# Fitting a helical minibinder to a PadR family regulator

The binder covers a largely helical, hydrophobic surface on its target, a transcription regulator PadR N-terminal domain-containing protein. This surface joins the target's first helix, a short stretch around a proline and a serine, and the helical region near its C-terminus.

Target sequence, which may be one domain of the protein: MDSQFKRGFLDACVLAILAAQDSYGYQIVRDAPPSLELSESTLYPVLRRLEKQGALTEYRSEHNGRLRKYYSITEQGRLQLREFVAERDAIDRLMDFIQKGAEQ

Starting minibinder, 86 residues: SLAKMAKRLLKIAKKLAKKYGDKPAKKLYKEVKKLYKQIRKVVKDNPNLAGPVVQIALFMILYQMMELSIDFILAKRAKKAAKKNQ

Here is the predicted structure of the unmutated complex.
């Protein structure tokens, strides 16, 4: 899979996890589907990019007696996630193309 | 549902393998079947994941299945057009 396409799915996955609740790096990796092969080393560039885009913010909070960097989705991030999900409307058209192509 | 669409793609790939019977058609079916097994694993392994996260994972795999199928169809159309002109 092209790295640009994988980046879009990784961005959307992180935003979807944060849309459910604020989270921190290790927990985000745990919550991601294994098929994405997300790791802490691949996650932090995603978080940096999303923060630069204004899609999330960070704050420090305690978990299990340790200070951790938490991430929170912004209104801009929710819009970005919604727009990614809306692109799925093209799926029906692509399926129709494949179905008709297979019949010819 | 994305899982239903993936099953449709598997059936189409099987039909194409039967219709053409050549190496590219059999390869398409094999690859689409492999990706479909990944779809089933995601669904089975993630009953309690947030719906959007699971849906994005399924969409990623489905997109790969569609991309392979479209590439095959376009390659067959190009081959048919070239033969017609010779």

Binder helix 3 supplies most of the interface, running from target Ala16 and Pro33 past Phe9 to Phe97 and Ile98. Binder helix 1 lies along target Ile91, Met95, Ile98 and Ala102. All structures here are predictions, and each outcome is computed from the modelled interface rather than measured.

Every mutation is in the binder and is made on the current lead, the best design so far.

## Round 1

Tyrosine in place of Met60 is predicted to be beneficial. On helix 3, the methionine lies against target Phe9, Ser35 and Leu36, while the tyrosine keeps Phe9 and Leu36 and reaches Lys6. Its broad ring may fill the space between these side chains more fully. This variant becomes the current lead.

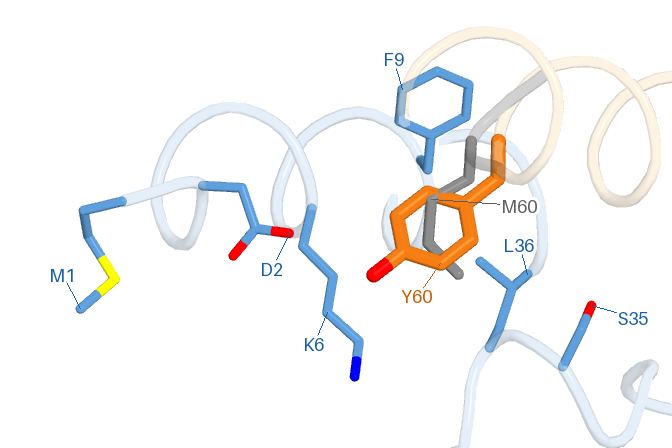
Tyrosine (orange) in place of Met60 (gray), with target residues in blue, including Lys6, Phe9, Ser35 and Leu36. Throughout, dashed lines are the polar contacts of just the one model drawn; the text counts only contacts that most of the models share.

## Round 2

Isoleucine in place of Leu16, with lysine in place of Tyr20, is predicted to be neutral. Both sit on helix 1, where position 16 still meets target Ala102 and position 20 gives up a glancing touch on Gln104. Binder Lys19 loses its hydrogen bonds to the target backbone, but binder Lys76 bonds to the backbone of target Gly101, perhaps in compensation. Neither mutation is kept.

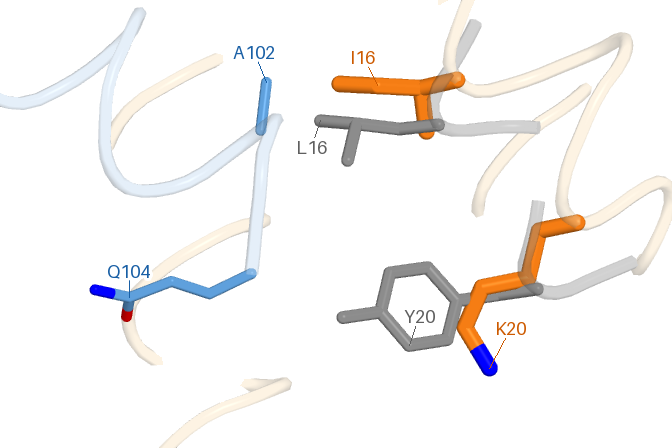
Isoleucine in place of Leu16 and lysine in place of Tyr20, near target Ala102 and Gln104.

## Round 3

Leucine in place of Ile61 is expected to make little difference. Either isomer rests against target Ser35 from helix 3. Elsewhere, binder Tyr63 picks up target Leu94 and binder Glu67 bonds to the backbone of target Asp2, so added contacts need not mean a better design. The current lead stands.

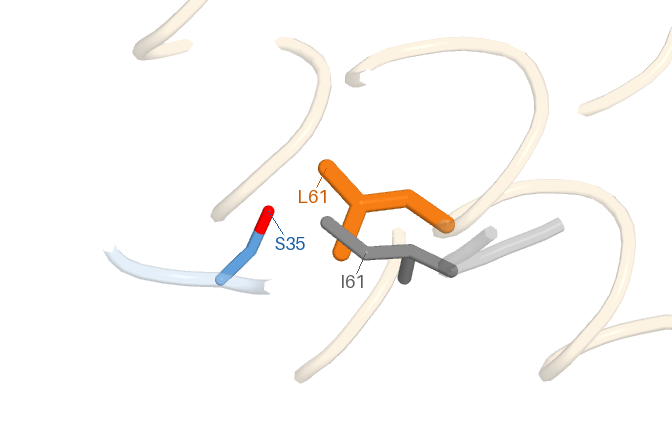
Leucine in place of Ile61, beside target Ser35.

## Round 4

Aspartate in place of Ala57 is expected to help. This helix 3 position keeps its contact with target Pro33 and gains a hydrogen bond to Ser35. A short carboxylate offers the serine a polar partner that a methyl group cannot, which plausibly explains the gain. Asp57 joins Tyr60 in the current lead.

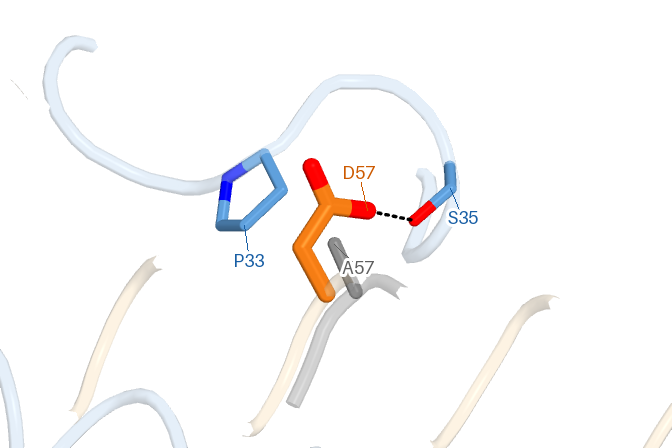
Aspartate in place of Ala57, with target Pro33 and Ser35.

## Round 5

Together, alanine in place of Lys19 and leucine in place of Ile56 are predicted to be strongly deleterious. On helix 1, alanine cannot make the lysine's hydrogen bonds to the backbone of target Ala102 and Gln104. On helix 3, leucine meets target Ala12, Cys13 and Phe84 as isoleucine does, though its shape may fit less well. Either change could be responsible, and both are dropped.

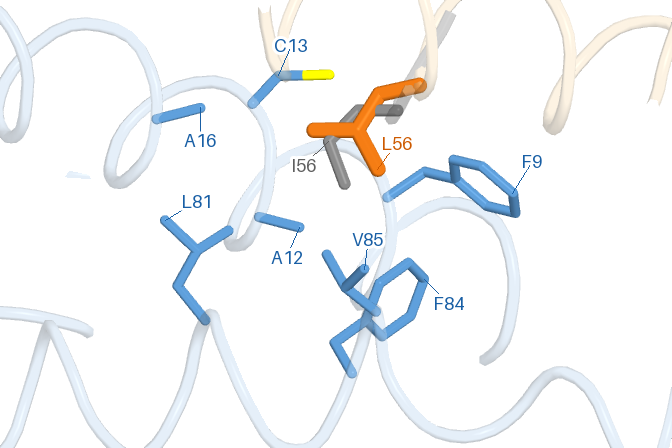
Leucine in place of Ile56, among target residues including Ala12, Cys13 and Phe84.

## Round 6

Serine in place of Tyr60 is expected to hurt badly. In the current lead, the tyrosine spans target Lys6, Phe9, Ser35 and Leu36. Serine retains Phe9 and forms a hydrogen bond to Ser35, but no longer reaches Lys6 or Leu36. The new bond apparently cannot repay the lost packing, so Tyr60 stays.

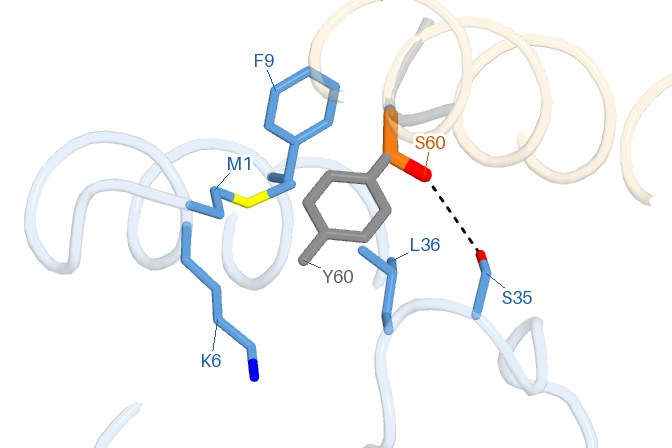
Serine in place of Tyr60, facing target Lys6, Phe9, Ser35 and Leu36.

## Round 7

Lysine in place of Tyr60 is predicted to be highly deleterious. Its chain reaches target Met1, Phe9 and Leu36 but leaves Lys6 and Ser35. Length alone seems insufficient: lysine lacks a flat ring, and its charge may be unwelcome near target Lys6. The current lead is unchanged.

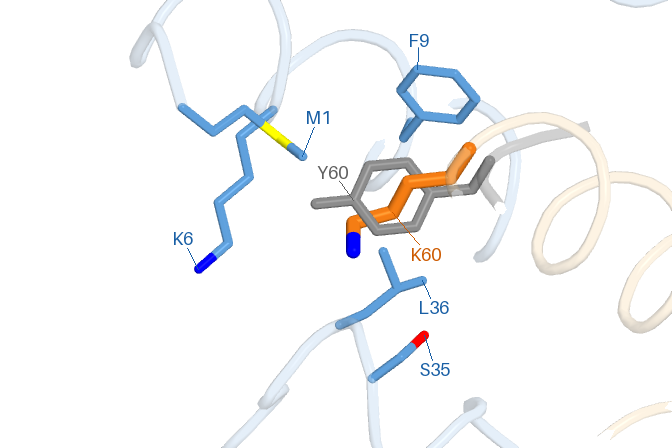
Lysine in place of Tyr60, with target Met1, Lys6, Phe9 and Leu36.

## Round 8

Valine in place of Ile12, combined with arginine in place of Leu16, is expected to hurt. On helix 1, the isoleucine covers target Ile98 and Gln99, whereas the shorter valine only grazes Gln99. Arginine keeps target Ala102 and bonds to the Ile98 backbone, while binder Lys19 loses its bond to target Gln104. Thinner hydrophobic packing is a possible cause, but the mutations are not tested apart. Neither is carried forward.

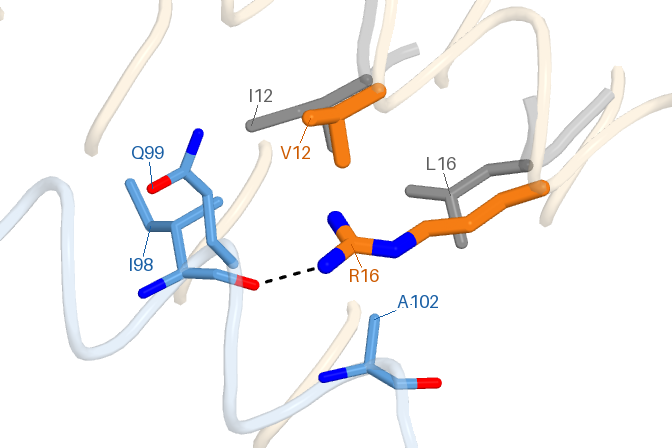
Valine in place of Ile12 and arginine in place of Leu16, along target Ile98, Gln99 and Ala102.

## Round 9

The pairing of valine in place of Arg8 and tyrosine in place of Ile73 is predicted to be strongly deleterious. Valine, on helix 1, keeps target Met95 and adds Gln99. Tyrosine, on helix 3, keeps target Ile98 and Gly101 but trades Phe97 for packing and a backbone hydrogen bond at Ala102. Losing Phe97 may outweigh these gains, although removing the arginine could also matter. Both mutations are discarded.

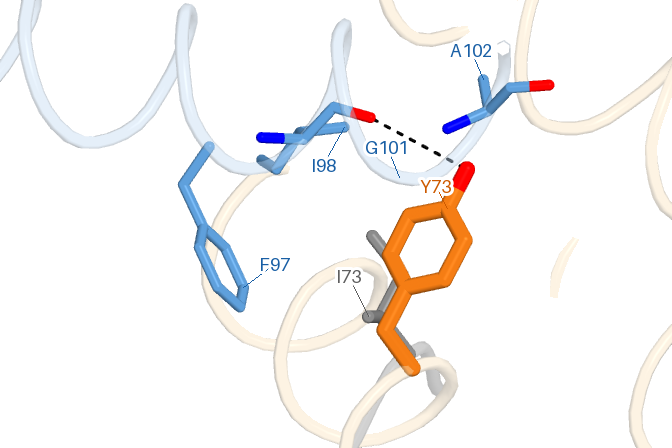
Tyrosine in place of Ile73, near target Phe97, Ile98, Gly101 and Ala102.

## Round 10

Glutamate in place of Asp57 and glutamine in place of Tyr60 are expected to hurt severely. Glutamate preserves the contact with target Pro33 and the hydrogen bond to Ser35. Glutamine touches target Met1, Phe9 and Leu36, just as lysine does in round 7. That resemblance points to the missing ring, without clearing the glutamate. The current lead keeps Asp57 and Tyr60.

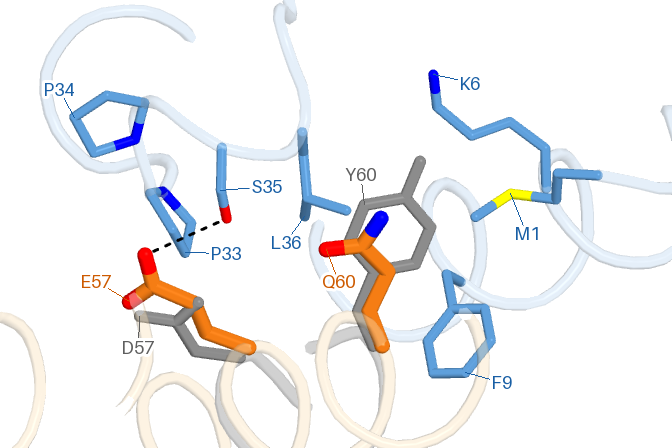
Glutamate in place of Asp57 and glutamine in place of Tyr60, with target Phe9, Pro33, Ser35 and Leu36.

## Round 11

Leucine in place of Pro52, along with valine in place of Ile56, is predicted to be beneficial. Early in helix 3, position 52 shifts from target Ala16 to Leu81. Valine stays on target Ala12 and Cys13 while letting go of Phe84, and binder Glu67 gains a hydrogen bond to the backbone of target Met1. A smaller side chain at 56 might let the helix settle better, though this round alone cannot assign credit. Both mutations enter the current lead.

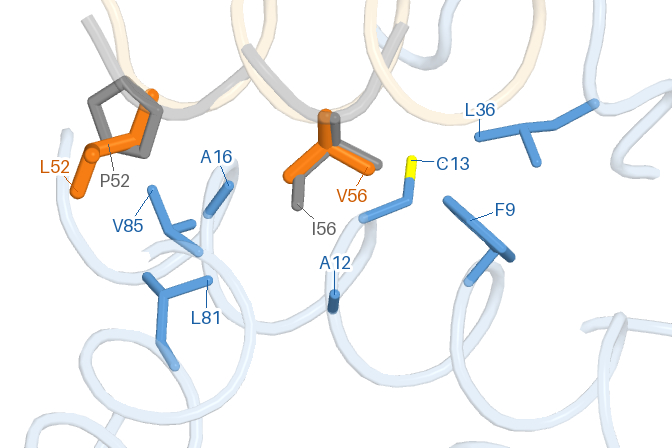
Leucine in place of Pro52 and valine in place of Ile56, near target Ala12, Cys13, Ala16 and Leu81.

## Round 12

With aspartate in place of Asn48 and alanine in place of Asp57, the effect is predicted to be highly deleterious. The binder can no longer be placed reliably on the target, so its new contacts are unknown. In the current lead, loop residue Asn48 makes no lasting target contact, while Asp57 bonds to target Ser35. Removing that bond probably contributes, given round 4, but a new charge in the loop may too. Neither change is kept.

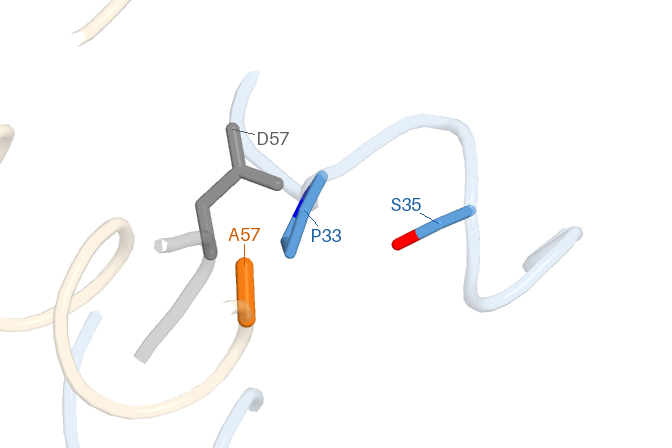
Alanine in place of Asp57, shown with target Pro33 and Ser35.

## Round 13

Proline in place of Leu52 is predicted to be neutral. The side chain returns from target Leu81 to Ala16, and binder Glu67 loses its bond to target Met1. Since undoing this half of round 11 changes little, Val56 is the likely source of that gain. The current lead retains Leu52.

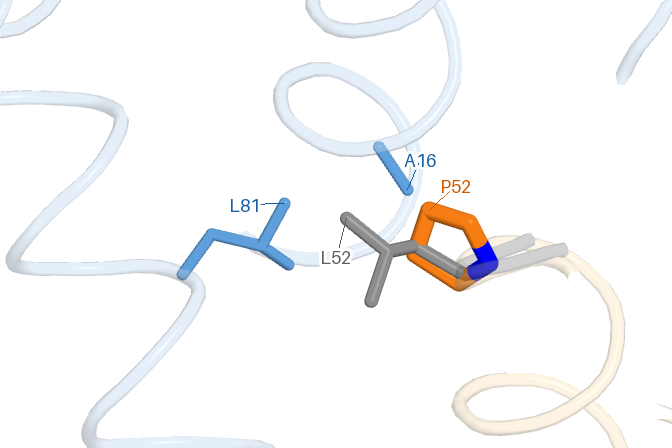
Proline in place of Leu52, with target Ala16 and Leu81.

## Round 14

Leucine in place of Ile61 and phenylalanine in place of Tyr63 are expected to hurt greatly. In the current lead, Ile61 only brushes target Ser35, while Tyr63, also on helix 3, sits against target Met1, Phe5 and Phe9. The variant has no dependable modelled placement. Leu61 is neutral on an earlier lead in round 3, so suspicion falls on the lost tyrosine hydroxyl, although the contacts do not explain its role. The current lead stays.

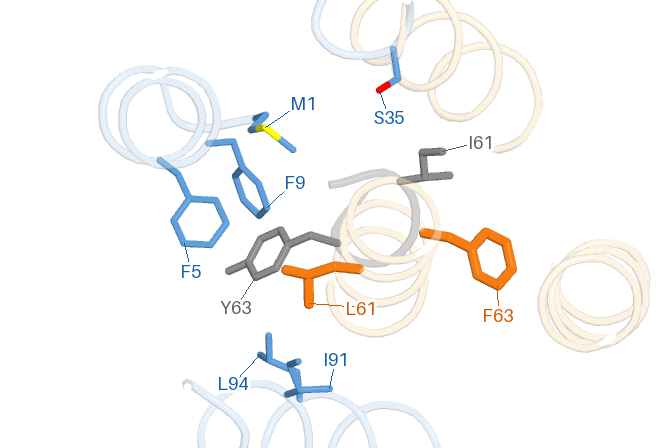
Leucine in place of Ile61 and phenylalanine in place of Tyr63, overlaid on the earlier design's pose near target Met1, Phe5, Phe9 and Ser35.

## Round 15

Tyrosine in place of Val53, plus methionine in place of Tyr63, is predicted to be severely deleterious. Again, the binder's position on the target is uncertain. A large ring may crowd the spot where Val53, on helix 3, meets target Ala16, Ile17 and Pro33, and methionine removes the ring that faces target Phe5 and Phe9. These possibilities cannot be separated, and both mutations are left behind.

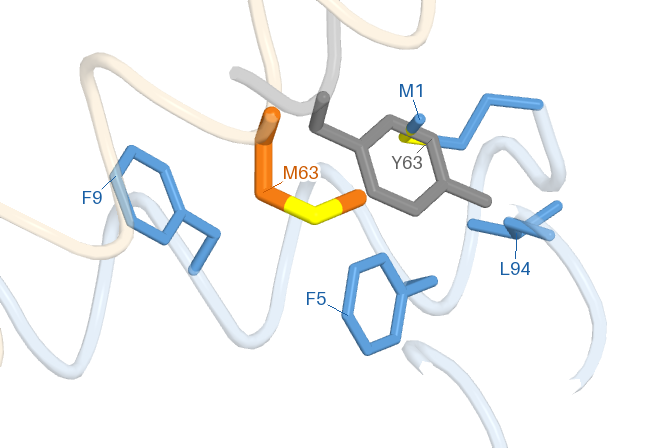
Methionine in place of Tyr63, with target Met1, Phe5, Phe9 and Leu94.

## Round 16

Lysine in place of Phe59 and leucine in place of Ser69 are expected to help. Both lie on helix 3. The lysine's aliphatic stem preserves packing against target Phe9, Phe84 and Ile91, while its amine bonds to the backbone of Phe84, Val85 and Glu87, where a helix gives way to a loop and carbonyls are often exposed. Leucine offers target Ile98 a more hydrophobic neighbour than serine does.

Binder Leu52 and Gln55 also gain target Val85, and binder Val56 reaches target Phe84. Either mutation or both could supply the benefit, and the pair passes into the current lead.

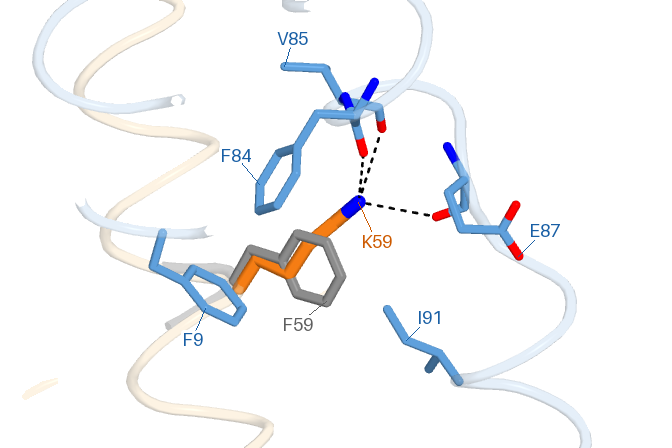
Lysine in place of Phe59, among target Phe9, Phe84, Val85, Glu87 and Ile91.

## Round 17

Isoleucine in place of Val56, with alanine in place of Asp57, is predicted to be deleterious. Position 56 still meets target Ala12, Cys13 and Phe84. Alanine keeps target Pro33 but forfeits the hydrogen bond to Ser35, and binder Gln55 slips off target Val85. The result agrees with rounds 4, 11 and 13, though each mutation's share is unknown. Val56 and Asp57 remain.

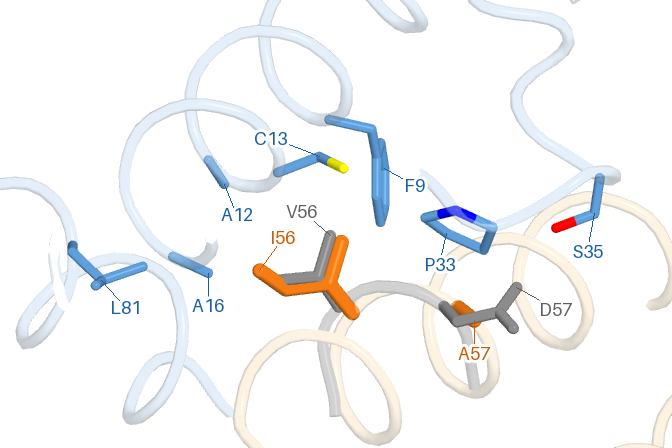
Isoleucine in place of Val56 and alanine in place of Asp57, near target Ala12, Cys13, Pro33 and Ser35.

## The resulting design

The best design overall comes from round 16 and carries Leu52, Val56, Asp57, Lys59, Tyr60 and Leu69, all on helix 3. It is predicted to be far better than the starting design, and its interface is modelled with confidence.

Final sequence: SLAKMAKRLLKIAKKLAKKYGDKPAKKLYKEVKKLYKQIRKVVKDNPNLAGLVVQVDLKYILYQMMELLIDFILAKRAKKAAKKNQ

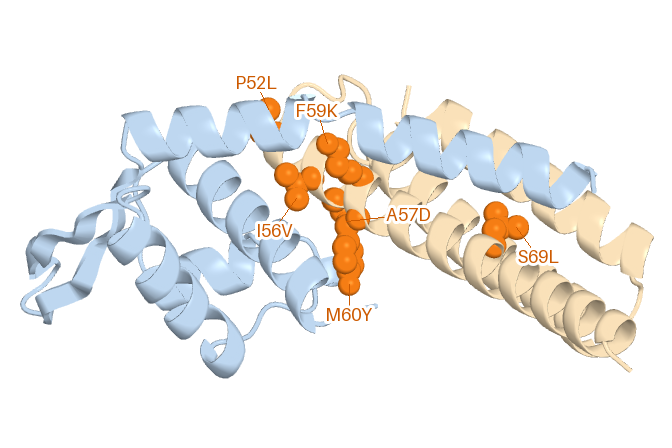
The whole final complex, with the target pale blue, the binder pale orange and side chains that differ from the start as orange spheres.

## What this target wants from a binder

The predictions favor a hydrophobic helix face with aromatic residues around target Phe9. Tyrosine at binder position 60 outperforms methionine and is far ahead of serine or lysine. Tyr63 also looks worth preserving, although it is only replaced alongside other mutations.

Against the target's first helix, compact side chains appear preferable: valine at binder position 56 and, less certainly, at 53. Position 52 accepts proline or leucine, and position 61 tolerates leucine when it is the only change.

Polar groups are favored where they add hydrogen bonds while keeping the packing, as binder Asp57 does with target Ser35. Binder Lys59 follows the same pattern at the target backbone, but its evidence is shared with Leu69.

Around target Phe97 and Ile98, the best model keeps a hydrophobic cover that includes binder Leu9, Ile12, Met66, Leu69, Ile70 and Ile73. The predictions argue against thinning that cover or giving up the ring at position 60, even in exchange for a new hydrogen bond.